Biochemist: The target is a PrcB family protease complex subunit from Eubacteriales, possibly just one domain of it.

Target sequence: MERAKQVLLILLLAGALAGCGWKNLDSEKEEALDFTVVKEEDLPEAVEEILETKKAEPFQMSYQSDGYLYLLQGYGQQNSGGFSIQVKKLAATEDAIYFSTELLGPQTKEQQKGGVSCPYLVVKTQYRDLPVVFE

Starting minibinder: EVVVRVDNDEVVDVYIRRRGDRRIFLFELRSGSFIFVALRDDEVRAEELGRNLRAEYRIEDGREFVYVYDEDGNVRLRMELLPSSQ

The predicted pose of the binder on its target:
Amino acid sequence: MERAKQVLLILLLAGALAGCGWKNLDSEKEEALDFTVVKEEDLPEAVEEILETKKAEPFQMSYQSDGYLYLLQGYGQQNSGGFSIQVKKLAATEDAIYFSTELLGPQTKEQQKGGVSCPYLVVKTQYRDLPVVFE
Amino acid sequence: EVVVRVDNDEVVDVYIRRRGDRRIFLFELRSGSFIFVALRDDEVRAEELGRNLRAEYRIEDGREFVYVYDEDGNVRLRMELLPSSQ
């Protein structure tokens, strides 16, 4: 099995294709996950306190509670109100949960002077014992 | 205003705030997660990763401490409550 450098390199390349790369290429399917946007009054107390602590700066985290997975995305302080946050993806493979969002700016007369906001979004989905990748 | 001392190498930052008659302590860990502690007088509640952890308030040699224990009964975190500067 252990060969000179050339034979080992060939076997490693074949192994790599059958290993992580192979699995990612032909077996990984993304399953879209159902989720609920969580209103402020429905946040777990710990999540609410974390948001109050972190929301002035961009941040991302996950938090599990009572069989749910909470996914938090904050965009930090903005110079105005009128922002919204769109979920671009919440999906799972056998290896991970992928979560991505987009901050949508004010689209009209919302170029307000003053008026500070800290846009954030919390969603909850069924807990899965998988790492979360924030894209 | 409350000042605390924490002897835990995982803790990178501590956030303290008051909510009514309760004091809230958030311990930010190197992993990016948090330990949450709420204290009212000598009643304490602690939580990590959505799980309630056993916790207790103690006075030792005139100094105030909060102990938080993991599921195995080991000390997960100990904080000392220090006199406020004002």
């Amino acid at each position: 099995m252990e060969r000179a450098k050339q034979v080992l390199l060939i076997l490693l390349l074949a192994g790599a294709l059958a290993g992580c790369g192979w699995k990612n290429l032909d077996s990984e399917k993304e399953e879209a996950l159902d989720f609920t946007v969580v209103k402020e009054e429905d946040l777990p107390e710990a999540v609410e306190e974390i948001l109050e602590t972190k929301k002035a700066e961009p941040f991302q985290m996950s938090y599990q509670s009572d069989g749910y997975l909470y996914l938090l995305q904050g965009y930090g302080q903005q110079n105005s109100g009128g922002f919204s946050i769109q979920v671009k993806k919440l999906a799972a493979t056998e290896d991970a949960i992928y979560f991505s969002t987009e901050l949508l700016g004010p689209q009209t007369k919302e170029q307000q002077k003053g008026g500070v906001s800290c846009p954030y979004l919390v969603v909850k989905t069924q807990y899965r014992d998988l790492p979360v990748v924030f894209e | 205003e409350v000042v605390v001392r924490v002897d835990n190498d995982e803790v990178v930052d501590v956030y303290i705030r008051r909510r009514g008659d309760r004091r809230i302590f958030l311990f930010e860990l190197r992993s990016g997660s948090f330990i949450f502690v709420a204290l009212r007088d000598d009643e304490v509640r602690a939580e990590e990763l959505g799980r309630n952890l056993r916790a207790e308030y103690r006075i030792e040699d005139g100094r105030e401490f909060v102990y938080v224990y993991d599921e195995d009964g080991n000390v997960r975190l100990r904080m000392e409550l220090l006199p406020s500067s004002q």

Where is the site?

Structural biologist: It spans a target helix bearing Glu45, Ala46, Glu49, Ile50, Glu52, Thr53 and Lys54, and a strand from Met61 to Gln64. All structures and binding outcomes here are computed, not measured.

Biochemist: Each step edits the parent, the best binder so far. How do R17K and L49N affect recognition?

Structural biologist: Predicted recognition improves, and this becomes the parent. Like arginine, Lys17 bonds to the target's Glu49 and Thr53, but it adds a hydrogen bond to Glu49's backbone and a salt bridge to Glu52, which binder Arg19 now also reaches. Binder Asn49 only grazes the target strand. The extra charge pairing may explain the gain.

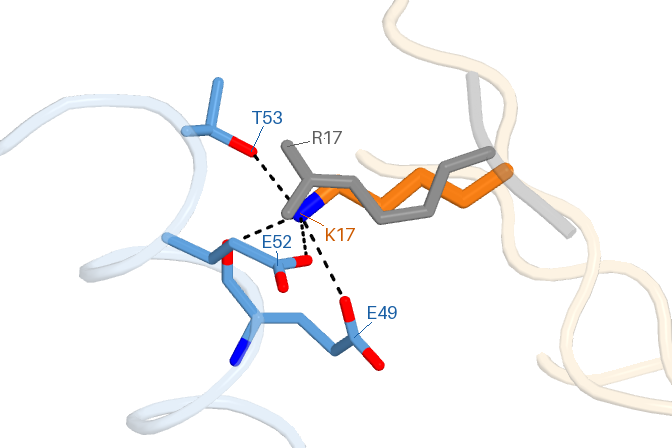
R17K beside target Glu49, Glu52 and Thr53, with the old side chain gray, the new orange and target residues blue. In every panel, a dashed line is a polar contact in that particular model; the text goes by what most predictions agree on, which may be fewer bonds.

Biochemist: Briefly: F34M with G50Y, and binding?

Structural biologist: Predicted to be badly impaired, with no reliable pose. In the parent, Phe34 rests on the target's Ile50, Lys54 and Met61, while loop residue Gly50 makes a backbone hydrogen bond to target Tyr63. Losing the ring or crowding the loop could be responsible.

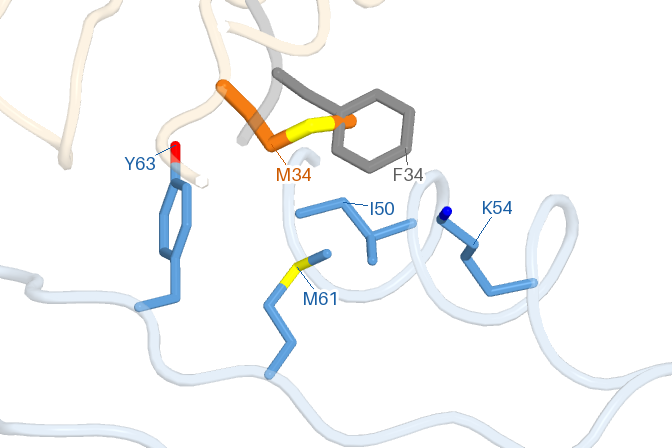
F34M with target Ile50, Lys54, Met61 and Tyr63.

Biochemist: Do E28P and F34M strengthen binding?

Structural biologist: No, predicted binding gets far weaker, and placement is uncertain. Phe34's ring goes again, along with Glu28's salt bridge to target Lys54. Proline may also distort the binder's strand.

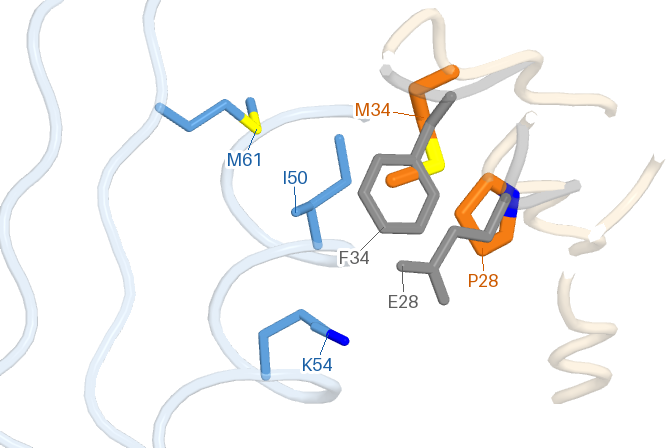
F34M and E28P overlaid on the earlier pose, with target Ile50, Lys54 and Met61.

Biochemist: Say what R19F and G50F do to the interaction.

Structural biologist: They loosen it greatly in the prediction, leaving no trustworthy pose. Phenylalanine cannot replace Arg19's salt bridges to target Glu49 and Glu52, and the loop again receives a bulky ring.

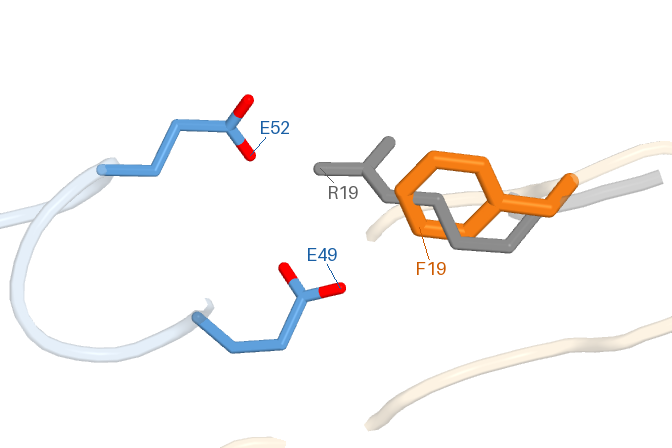
R19F overlaid on the earlier pose, with target Glu49 and Glu52.

Biochemist: If the parent acquires L26E and E47I, which way does binding move?

Structural biologist: Downward, by prediction, and the pose changes. Leu26 trades packing on target Glu49 and Ile50 for a glutamate near the like-charged target Asp129. Glu47 touches target Ala46 and hydrogen-bonds to Tyr63, whereas Ile47 lies against Pro131 and Val133.

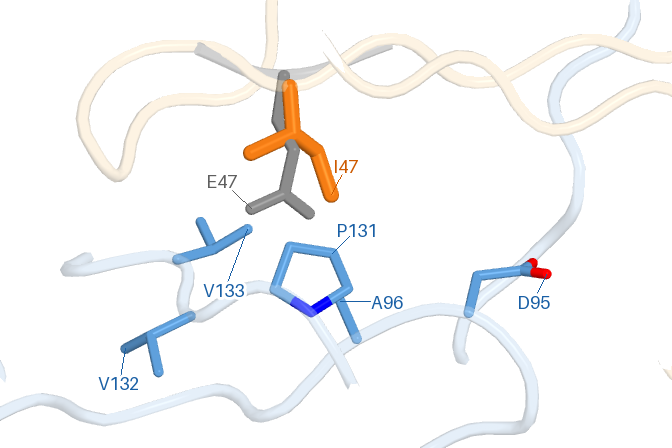
E47I with the old binder overlaid on the new pose, near target Pro131 and Val133.

Biochemist: Help me understand the effect of K17R and E47R on recognition.

Structural biologist: Predicted recognition suffers severely, with no dependable pose. The edits replace the lysine engaging the target helix and reverse the charge of the residue bonded to target Tyr63.

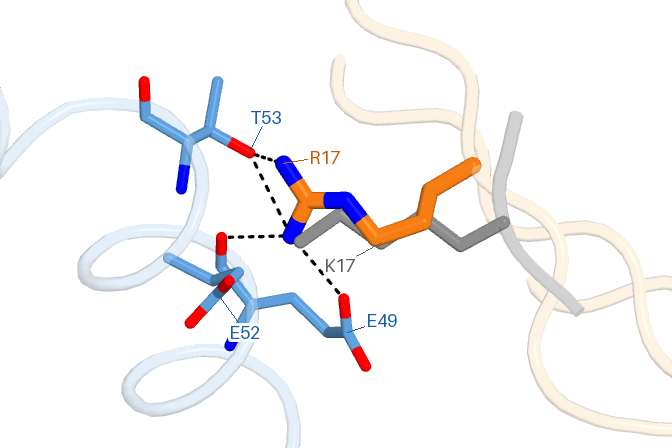
K17R with target Glu49, Glu52 and Thr53.

Biochemist: Y15A with E28Q, and binding?

Structural biologist: Expected to be heavily impaired, and the binder finds no convincing position. Alanine is probably too short to cover target Thr53 as Tyr15 does, and neutral glutamine cannot form Glu28's salt bridge to target Lys54.

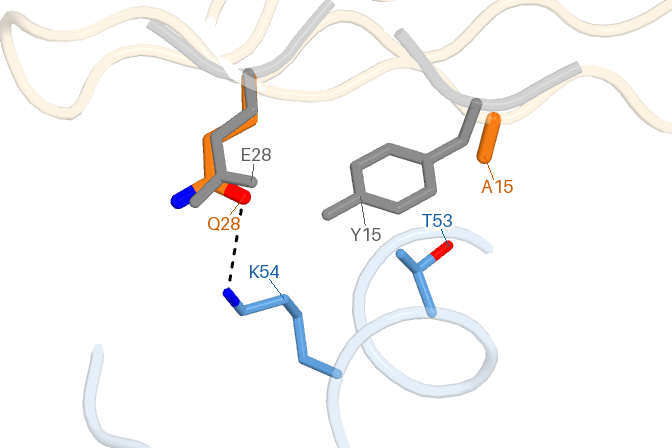
E28Q and Y15A with target Thr53 and Lys54.

Biochemist: Do K17R and E47T strengthen binding?

Structural biologist: No, computed binding weakens. Arg17 keeps the target Glu49 bridge and Thr53 bond but loses the Glu52 bridge and the backbone bond. Thr47 merely brushes target Ala46 and Tyr63. Since Arg17 permits a pose here, Arg47 probably drove the earlier collapse.

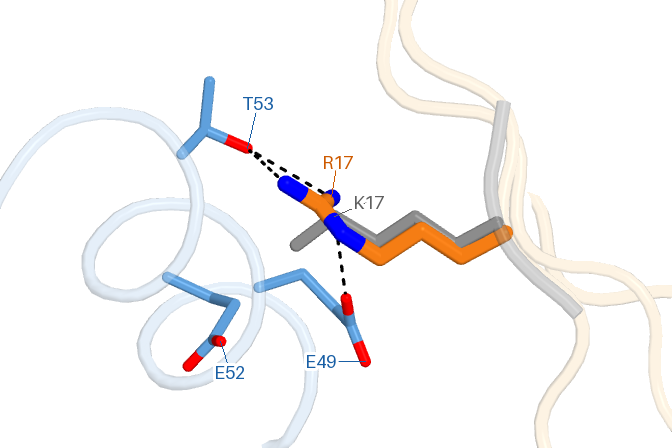
K17R beside target Glu49, Glu52 and Thr53.

Biochemist: Say what R22D and F36I do.

Structural biologist: The modelled interaction loosens drastically, with no credible pose. Arg22 pairs with target Glu45, which aspartate should repel. Phe36 spreads over target Glu45, Ala46 and Glu49, a surface isoleucine may cover poorly.

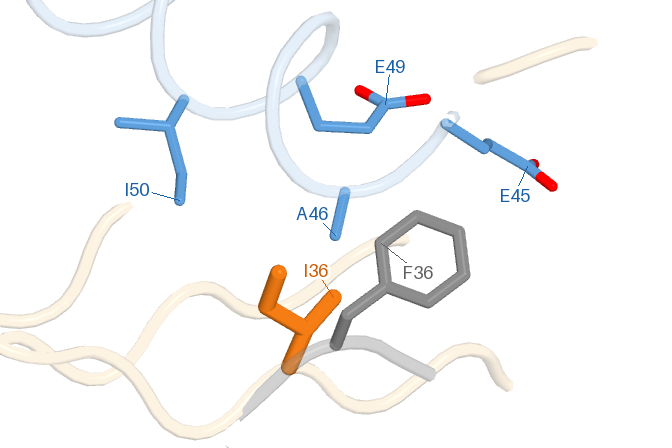
F36I with target Glu45, Ala46, Glu49 and Ile50.

Biochemist: Suppose the parent acquires L26D and R45S. Which direction?

Structural biologist: Far downward, most likely, as the prediction settles on no pose. Aspartate puts a negative charge where Leu26 meets target Glu49 and Ile50, and serine removes binder Arg45's salt bridge to target Glu45.

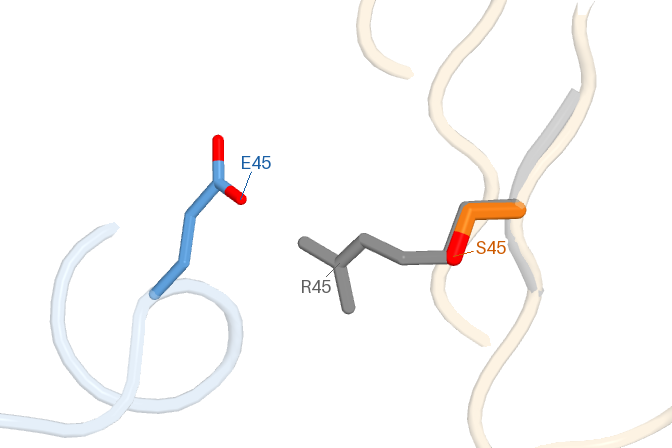
R45S overlaid on the earlier pose, with target Glu45.

Biochemist: What do E43D and L81I do for recognition?

Structural biologist: Predicted recognition improves, and both carry forward. Neither strand position touches the target consistently, before or after, so contacts do not explain the gain.

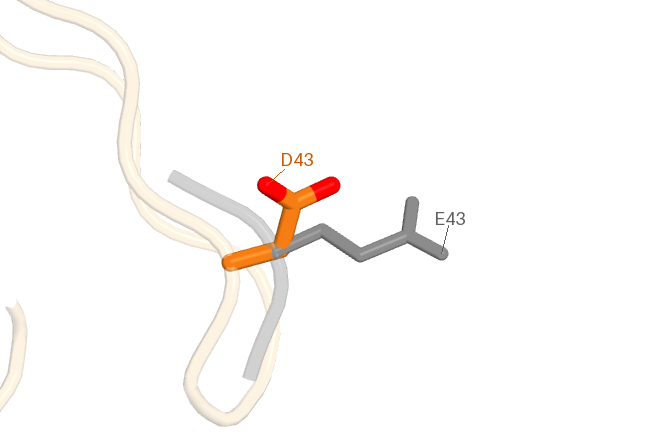
E43D, with no target residue near enough to draw.

Biochemist: Briefly: V3R with N49L?

Structural biologist: Predicted binding is greatly impaired. In this parent, Asn49 hydrogen-bonds to target Gln64's backbone. Leu49 only skims that strand, and binder Phe34 loses target Met61. Position 3 makes no lasting contact either way, though an indirect effect is possible.

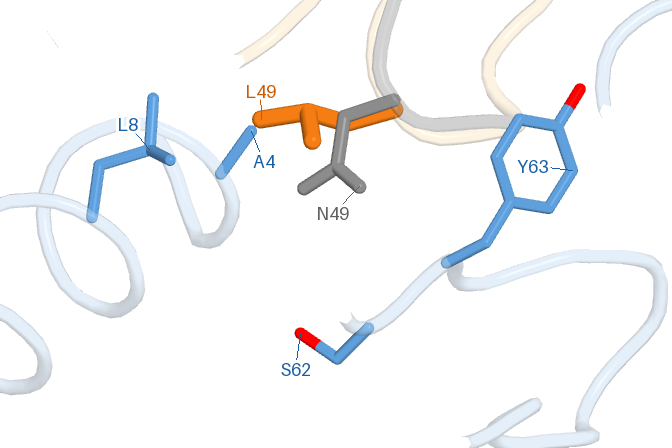
N49L with the old binder overlaid on the new pose, near target Ala4, Leu8, Ser62 and Tyr63.

Biochemist: Do E28L and G50S strengthen binding?

Structural biologist: No, it is predicted to be much weaker, with no reliable placement. Leucine forfeits the salt bridge to target Lys54. Gly50 now only grazes target Tyr63 through Ser65, but its flexibility may help shape the loop.

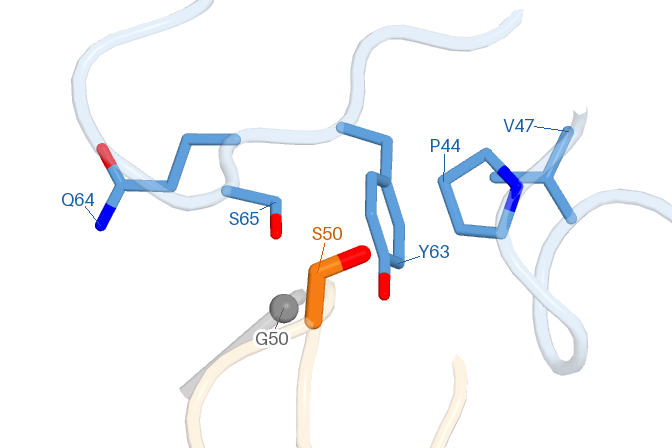
G50S overlaid on the earlier pose, with target Tyr63, Gln64 and Ser65.

Biochemist: Say what F36L and R40E do.

Structural biologist: They loosen the computed interaction considerably. Leu36 keeps target Ala46 and Glu49 but loses Glu45, suggesting the broader ring fits better. Position 40 has no stable contact, although its charge reversal could matter near an acidic target.

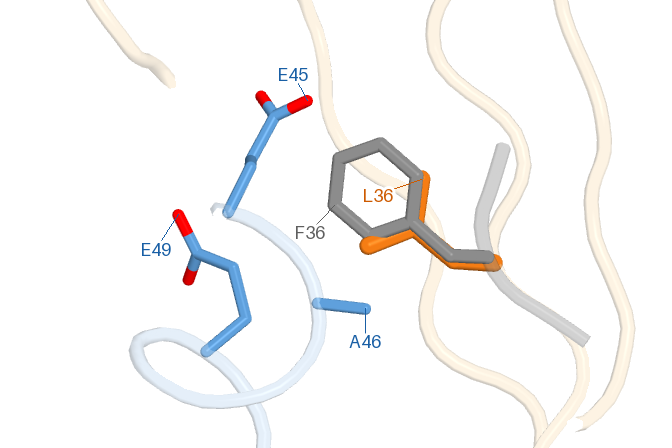
F36L with target Glu45, Ala46 and Glu49.

Biochemist: If the parent acquires N49L and V75L, where does binding go?

Structural biologist: Upward, by prediction, and this becomes the parent. Replacing asparagine's bond to target Gln64, Leu49 pairs with it backbone to backbone and nestles against target Met61. Binder Glu47 and Arg51 gain packing on Tyr63 and Gln64 respectively, while Leu26 loses target Glu49. Position 75 has no persistent contact. N49L fared badly alongside V3R, so its effect seems to depend on context.

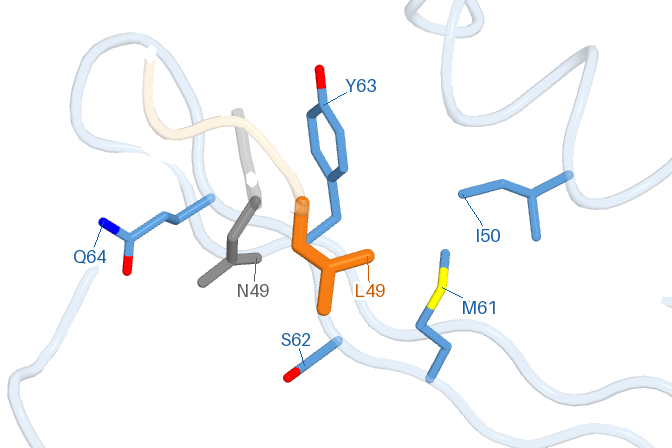
N49L with target Ile50 and Met61 through Gln64.

Biochemist: And how do F34Q and L49N affect recognition?

Structural biologist: Predicted recognition suffers greatly, and no clear pose emerges. Both hydrophobic side chains on target Met61 turn polar. Earlier parents accommodate Asn49, so I suspect mainly the loss of Phe34.

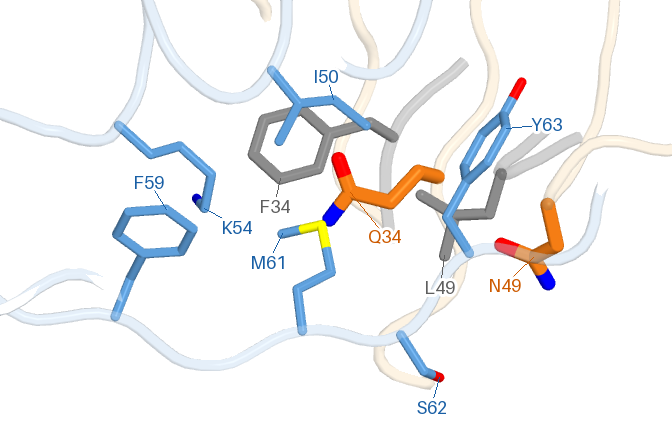
F34Q and L49N with target Ile50, Lys54, Met61 and Tyr63.

Biochemist: I16E with L49S, and binding?

Structural biologist: Sharply impaired in the model. Ser49 loses target Met61 and the backbone bond to Gln64. Binder Glu47 and Arg51 lose their new packing, although Leu26 regains target Glu49. Position 16 has no steady contact, but a charge there might disturb the fold.

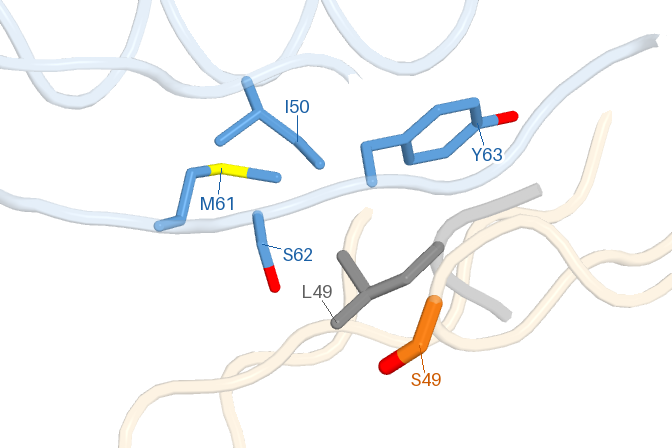
L49S with target Ile50, Met61, Ser62 and Tyr63.

Biochemist: Which design is best overall?

Structural biologist: The one carrying R17K, E43D, V75L and L81I, with its original Leu49 restored. Its modelled interface is confident, and its predicted binding is far better than the starting design's.

Final sequence: EVVVRVDNDEVVDVYIKRRGDRRIFLFELRSGSFIFVALRDDDVRAEELGRNLRAEYRIEDGREFVYVYDEDGNLRLRMEILPSSQ

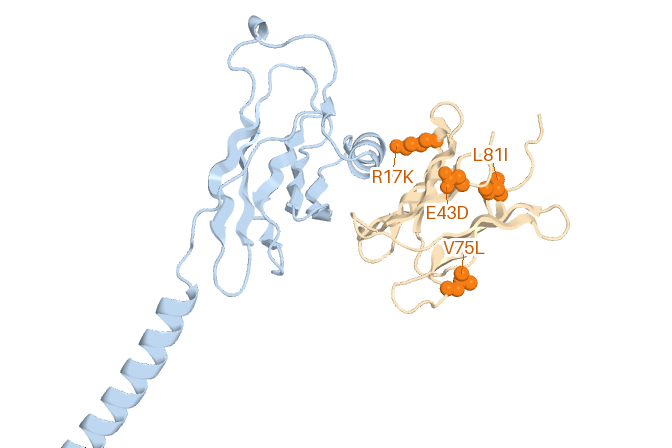
The final complex, with the target pale blue, the binder pale orange and side chains differing from the start as orange spheres.

Biochemist: So what does this target want?

Structural biologist: The predictions favor positive charges facing the acidic helix: binder Lys17 and Arg19 for target Glu49 and Glu52, and binder Arg22 and Arg45 for target Glu45. Binder Glu28 complements target Lys54. Between these charges they favor aromatic Phe34 and Phe36, with Tyr15, Ile24 and Leu26 extending the packing. Along the target strand, they favor binder Glu47 at Tyr63, Leu49 at Met61 and Gln64 when the loop seats well, and Arg51 at Gln64.

They argue against replacing either phenylalanine, making binder position 26 acidic, removing the salt bridges, substituting Glu47 or enlarging Gly50. Because the edits come in pairs, each individual preference remains an inference.